# Tuning a minibinder against a polyketide cyclase

The starting design is a 63-residue minibinder that lays its first helix across the strands of its target, a polyketide cyclase. Its third strand runs over a neighbouring patch, with its second strand and a loop also reaching the surface.

Target sequence: MIQGHLVTFDTLDFTVFSNQQWTRLHESHSKDIKVYWPDGHMTQGIDVHIQDLKALFVYAPDTRIKEHPIRFGSGNFTAVTGVFEGTFTKPMPIGNGKFIQPTGRAFKMPMATMGIWENGVMVEEHLFWDNQTYMKQIGLAK

Starting binder sequence: MTRKEEVIKFFNEFVETYKENGQKDAKVDIIEDKKEGYLIVKLYARKEGDPIPLDVQNKIKIN

Here is the predicted structure of the unmutated complex.
Amino acid sequence: MIQGHLVTFDTLDFTVFSNQQWTRLHESHSKDIKVYWPDGHMTQGIDVHIQDLKALFVYAPDTRIKEHPIRFGSGNFTAVTGVFEGTFTKPMPIGNGKFIQPTGRAFKMPMATMGIWENGVMVEEHLFWDNQTYMKQIGLAK
Amino acid sequence: MTRKEEVIKFFNEFVETYKENGQKDAKVDIIEDKKEGYLIVKLYARKEGDPIPLDVQNKIKIN
């Protein structure tokens, strides 16, 4: 049901993601979930996705999404907008044992998520945000 | 209806939801990459008073 999908996605963003309840991610994501990131790369598998989500909280442990101001569903597709918020307060791993030291800067940026649903969970998730805006907000780009 | 047609229809309807919620300058731009089999979906919307618009994109696989 379209409304059921939108409620499930609200719970995902507001409770499961924002409170780091990773054992509940299966409530919204299939085992073989395909996630398309704004830089154009794709990941497959719920365990890979959990690790990617955990990585956000390593350097911004107060990361959260509090609302979906615009919500729409049609057939087995959903789309919502949201506001992605947090503060860069811990060292950010960038590979090869290297870190970027925190800037202490907050981010608050608009985003959208498109989901494709089967059997009550997403099988595809497309994440929309502007990485340049994000990097500028946290002090890593000009 | 093909997957391409479903995605195009869906995002056009999504953008109309924005306009109905007072964001009259909301728009979607969709470009097909036939070689790689994607639709590149570009979304723009700005609420009155917001300092930063929604100005974002991603690709949707269609085959």

Every structure here is modelled, and every effect on binding is a computer's judgment of the predicted interface, not a measurement.

On the binder's helix, Phe10, Phe11, Phe14 and Tyr18 cover a largely nonpolar face that includes target Ile70, Phe72, Phe77 and Met114. Binder Val41, Leu43 and Val56 gather around target Phe128. Binder Asn58 and Lys59 hydrogen-bond to the target's backbone, and Arg3 forms a salt bridge with target Glu124.

## Ile60→Val

Binder Ile60, on the third strand, rests against target His126. What does shortening it to valine do to binding?

It severely impairs predicted binding, so the starting design remains the running best. Val60 touches target His126 and Met114, while binder Lys59 loses its hold on target Gly40 and Asn58 stops packing against target Tyr36. The smaller side chain may change how the strand settles.

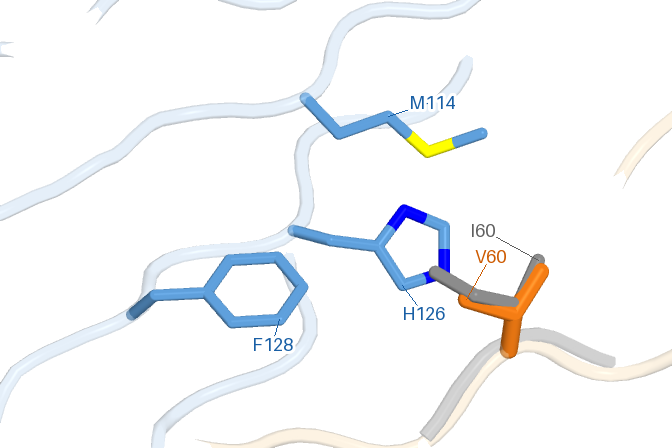
Ile60→Val beside target Met114, His126 and Phe128, with the old side chain gray, the new one orange and target residues blue. Throughout, dashed lines are the polar contacts of just the one model drawn; a bond that most other predictions lack is treated as absent in the text.

## Glu13→Trp

Glu13, on the binder's first helix, lies against target Phe72. Is tryptophan here a gain-of-affinity mutation?

No, predicted affinity falls steeply. The mutant cannot be placed on the target with confidence, so its contacts offer no explanation. The bulky indole ring may simply not fit here.

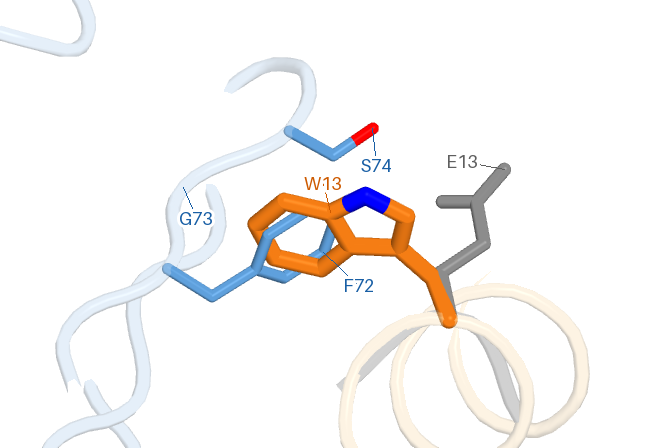
Glu13→Trp, laid onto the earlier design's pose, near target Phe72, Gly73 and Ser74.

## Phe10→Trp

Binder Phe10 reaches from the helix into a patch formed by target Phe72, Gly73, Ser74, Phe77, Thr78, Ala79 and Met114. Is enlarging it to tryptophan bad news for binding?

Yes, it is predicted to be very bad news. Trp10 keeps only Phe77 from that patch, and binder Glu6 loses its own contact with that target residue. The site probably accommodates a single ring much better than a fused pair.

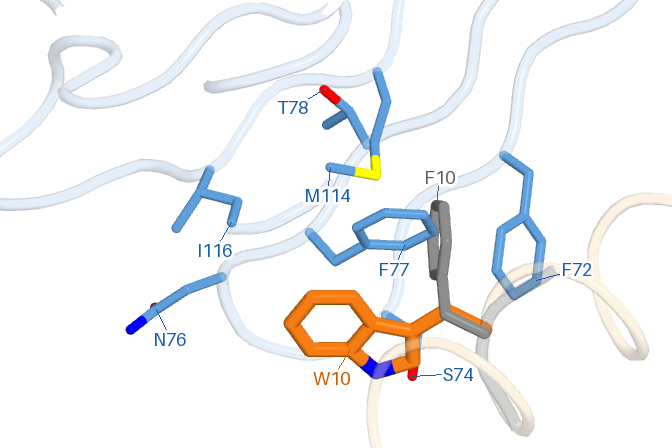
Phe10→Trp among target Phe72, Ser74, Phe77, Thr78 and Met114.

## Ile62→Val

Ile62 sits in a loop at the binder's end and has no lasting contact with the target. Is the valine mutant an improvement on the running best?

Yes, it is a predicted improvement, and Val62 is carried forward. Valine makes no lasting contact either, so the interface does not explain the gain.

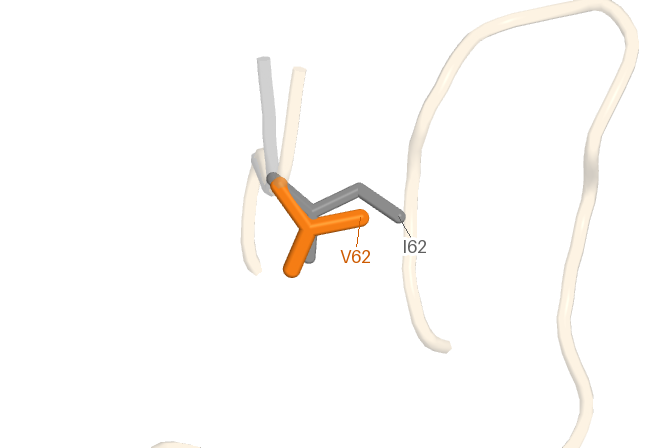
Ile62→Val, with no target residue close enough to be drawn.

## Gln57→Trp

Gln57, on the binder's third strand, only grazes target Pro38 and Phe128. Would tryptophan hurt the binder's grip?

No, binding is expected to hold steady, and the running best keeps Gln57. Trp57 lies against target Gly40, and binder Asn58 gains a hydrogen bond to target His126. Meanwhile, binder Phe14 exchanges target Ile70 and Val80 for Thr81, and binder Ile52 leaves target Pro110. The gains and losses may cancel.

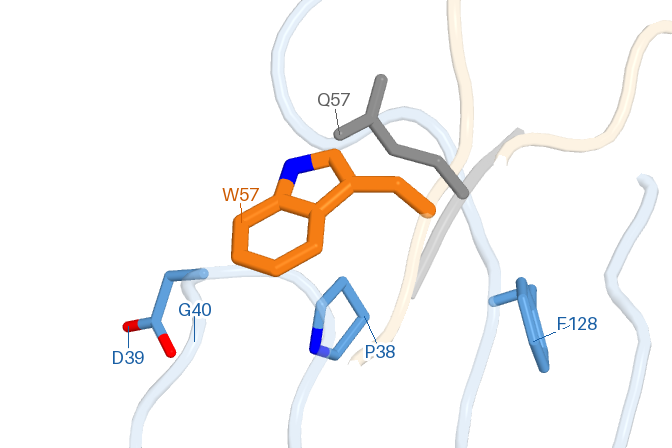
Gln57→Trp near target Pro38, Asp39, Gly40 and Phe128.

## Glu13→Ala

What happens to binding when the binder's Glu13, which leans from the helix onto target Phe72, is cut back to alanine?

Modelled binding is greatly impaired. Ala13 still touches Phe72, now joined by binder Thr17, while binder Phe14 loses target Val80. These shifts hardly account for so large a drop. Since both a larger and a smaller residue fare badly, glutamate's charge or flexible reach may matter.

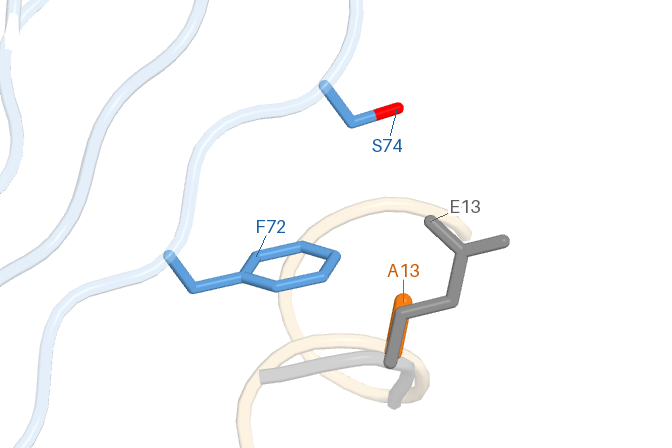
Glu13→Ala beside target Phe72 and Ser74.

## Ile60→Val alongside Val62

Binder Ile60 still meets target His126 in the running best, which now carries Val62. Does Ile60→Val raise affinity in this setting?

No, it again sharply reduces predicted affinity. Val60 keeps His126, binder Asn58 gains a hydrogen bond to the backbone of target Trp37, and binder Phe14 loses target Val80. The surrounding changes differ between the two Val60 mutants, which suggests that the shared cause is the loss of isoleucine's extra carbon.

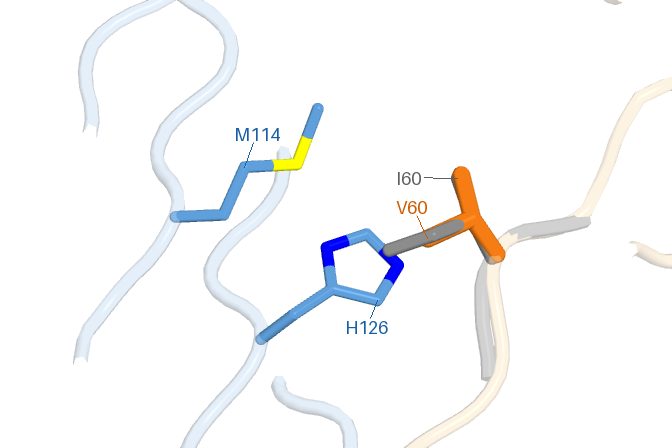
Ile60→Val next to target Met114 and His126.

## Tyr38→Ser

Tyr38, on the binder's second strand, brushes target Tyr36. Is swapping it for a small serine bad news?

No, the prediction is neither good nor bad, and Tyr38 stays. Ser38 has no persistent target contact, and binder Lys59 loses its hydrogen bonds with target Gly40 and His126. Both the ring and those bonds appear dispensable here, a reason for caution in blaming Lys59 for losses in other mutants.

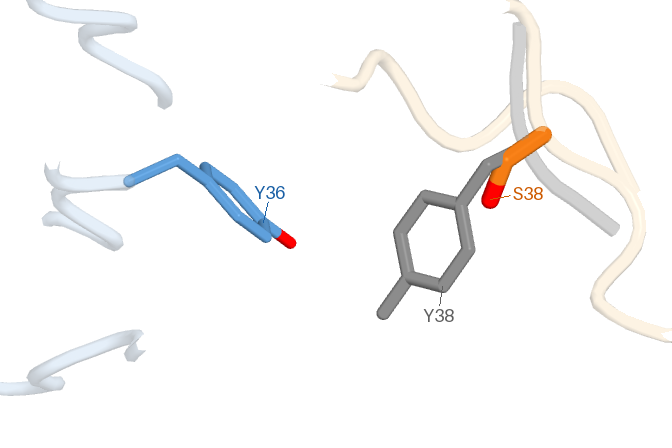
Tyr38→Ser near target Tyr36.

## Leu54→Ile

Leu54, on the binder's third strand, nestles against target Pro110 and Met111. Does its isomer, isoleucine, improve on the running best?

No, it is computed to be a long step backward. Ile54 keeps Pro110 but trades Met111 for target Thr81, and binder Phe14 loses target Val80. Isoleucine branches closer to the backbone than leucine does, so it probably puts the same volume in a less suitable place.

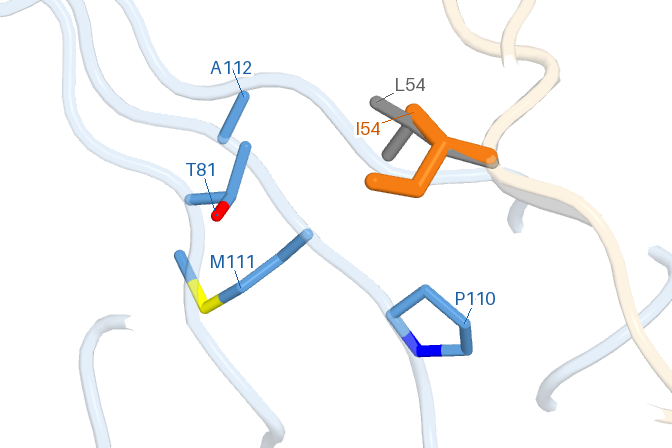
Leu54→Ile among target Thr81, Pro110, Met111 and Ala112.

## Gln57→Glu

Binder Gln57 makes only glancing contact with target Pro38 and Phe128. Would turning it into glutamate loosen the binder's grip?

Yes, it is predicted to weaken binding greatly. Glu57 skims the same residues, so the contacts give no reason. Because the much larger but neutral tryptophan is tolerated, the negative charge is a likelier cause than size.

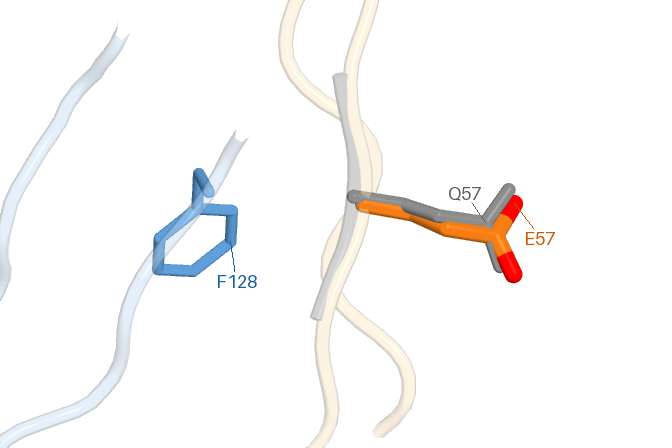
Gln57→Glu beside target Phe128.

## Tyr18→Phe

Tyr18, on the binder's helix, covers target Ile70 and Thr81. What does removing its hydroxyl, to give phenylalanine, do to binding?

It enhances predicted binding, and Phe18 joins Val62 in the running best. The ring meets the same target residues as before. A hydroxyl is costly to take out of water without a hydrogen-bond partner, so phenylalanine may provide the same packing without that cost.

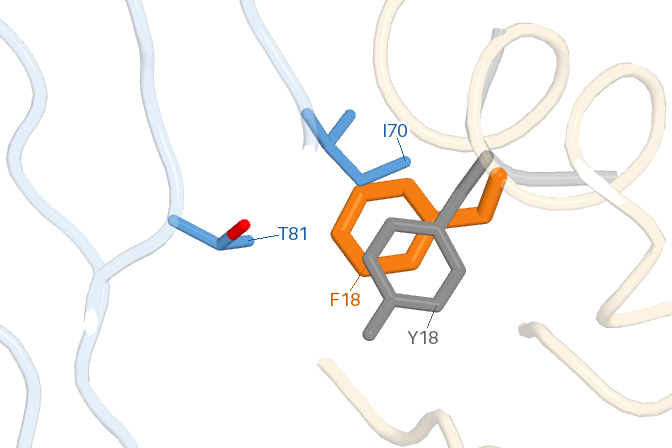
Tyr18→Phe against target Ile70 and Thr81.

## Phe10→Leu

Binder Phe10 still fills the patch around target Phe72, Phe77 and Met114. Does a smaller, nonaromatic leucine bring a gain in affinity?

No, computed affinity drops. Leu10 holds much of the patch but loses target Gly73 and Ser74. Binder Lys9 gains a hydrogen bond to Ser74, while binder Val7 and Leu43 part from target Phe77 and Phe128, respectively. Together with the tryptophan mutant, this suggests a site matched to phenylalanine's size and flat shape.

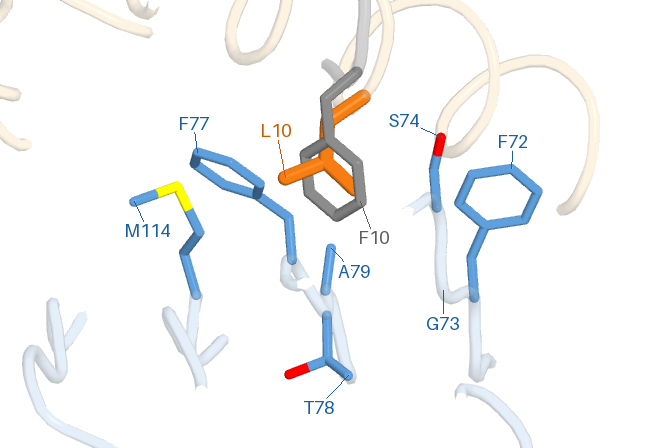
Phe10→Leu among target Phe72, Gly73, Ser74, Phe77 and Met114.

## Val56→Leu

Val56, on the binder's third strand, sits against target Phe128 and Trp129. Is extending it to leucine bad news?

Yes, predicted binding suffers badly. Leu56 keeps both neighbours and also reaches target Met111 and Asp130, but binder Leu54 loses Met111. Leucine may crowd its neighbour, and it favors strands less than valine does. Leu54→Ile also gives up that Met111 contact, hinting that it matters.

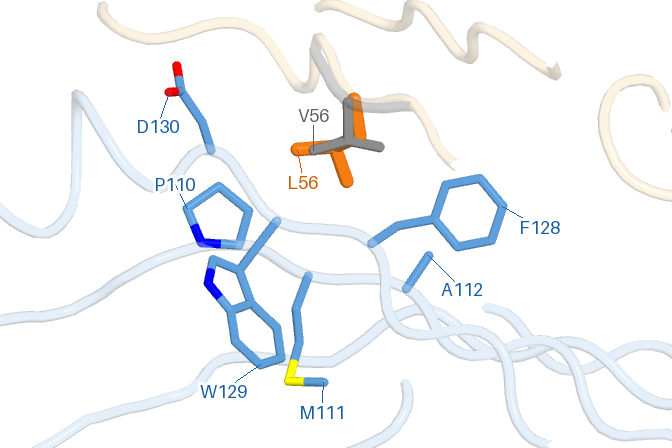
Val56→Leu near target Met111, Phe128, Trp129 and Asp130.

## Ile52→Val

Ile52, in a binder loop, touches target Pro110 and Thr133. Is the valine mutant an advance on the running best?

No, the two are predicted to be roughly equal, and Ile52 stays. Val52 keeps Pro110 and gives up Thr133, so the latter contact probably contributes little.

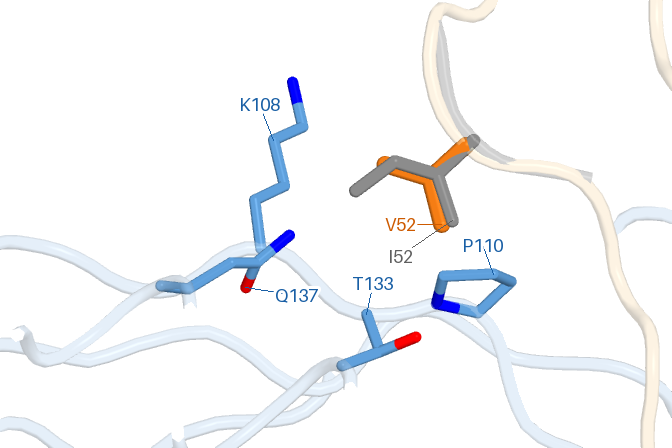
Ile52→Val near target Lys108, Pro110, Thr133 and Gln137.

## Arg3→Lys

Arg3, at the start of the binder's helix, forms a salt bridge with target Glu124. Would lysine weaken the binder's hold?

No, modelled binding holds steady, and the running best keeps Arg3. Lys3 makes the same salt bridge, suggesting that either long, positive side chain serves.

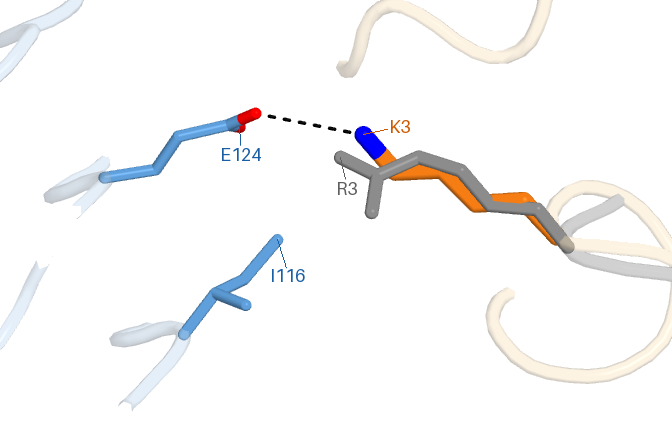
Arg3→Lys beside target Ile116 and Glu124.

## Lys61→Met

Lys61, on the binder's third strand, scarcely reaches target Tyr36. What does an uncharged methionine do to binding?

It leaves predicted binding about the same and is not carried forward. Met61 settles against Tyr36, while binder Lys59 stops packing against target Gly40. The added nonpolar contact may be too peripheral to matter.

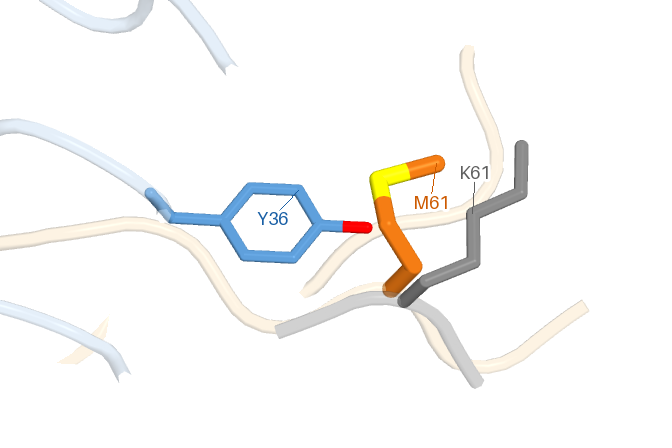
Lys61→Met next to target Tyr36.

## What this target wants from a binder

The best design overall carries Tyr18→Phe and Ile62→Val. It is predicted to bind far better than the starting design, and its interface is modelled with confidence.

Final binder sequence: MTRKEEVIKFFNEFVETFKENGQKDAKVDIIEDKKEGYLIVKLYARKEGDPIPLDVQNKIKVN

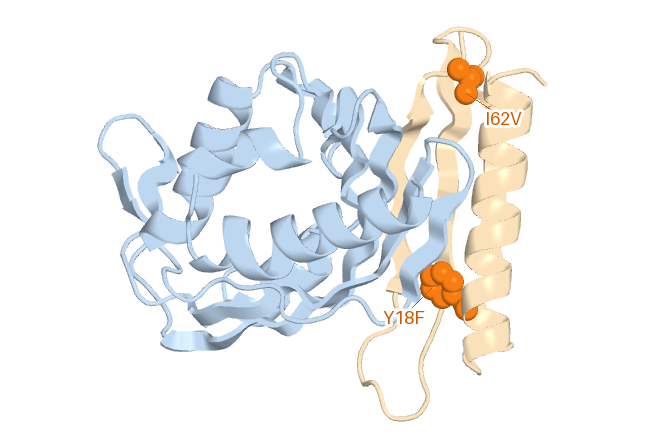
The final complex, with the target pale blue, the binder pale orange and the changed side chains, Phe18 and Val62, as orange spheres.

On the binder's helix, the predictions favor phenylalanine over the target's nonpolar strands. Phe10 does better than tryptophan or leucine among target Phe72, Phe77 and Met114, and Phe18 does better than tyrosine over target Ile70 and Thr81. Binder Phe11 and Phe14 share this face, though no mutant tests them. Position 13 prefers glutamate to alanine or tryptophan, and position 3 can pair with target Glu124 through arginine or lysine.

Along the binder's third strand, the predictions favor exact aliphatic shapes: Leu54 against target Pro110 and Met111, Val56 against target Phe128 and Trp129, and Ile60 against target His126. Binder Asn58, also untested, supplies hydrogen bonds to the target's backbone. Just beyond the strand, valine is preferred to isoleucine at position 62 for no evident reason.

Binder positions 38, 52 and 61 tolerate the mutations tried without benefiting from them. The predictions argue against a negative charge at position 57, against resizing Phe10, and against assuming that leucine, isoleucine and valine are interchangeable where the third strand meets the target.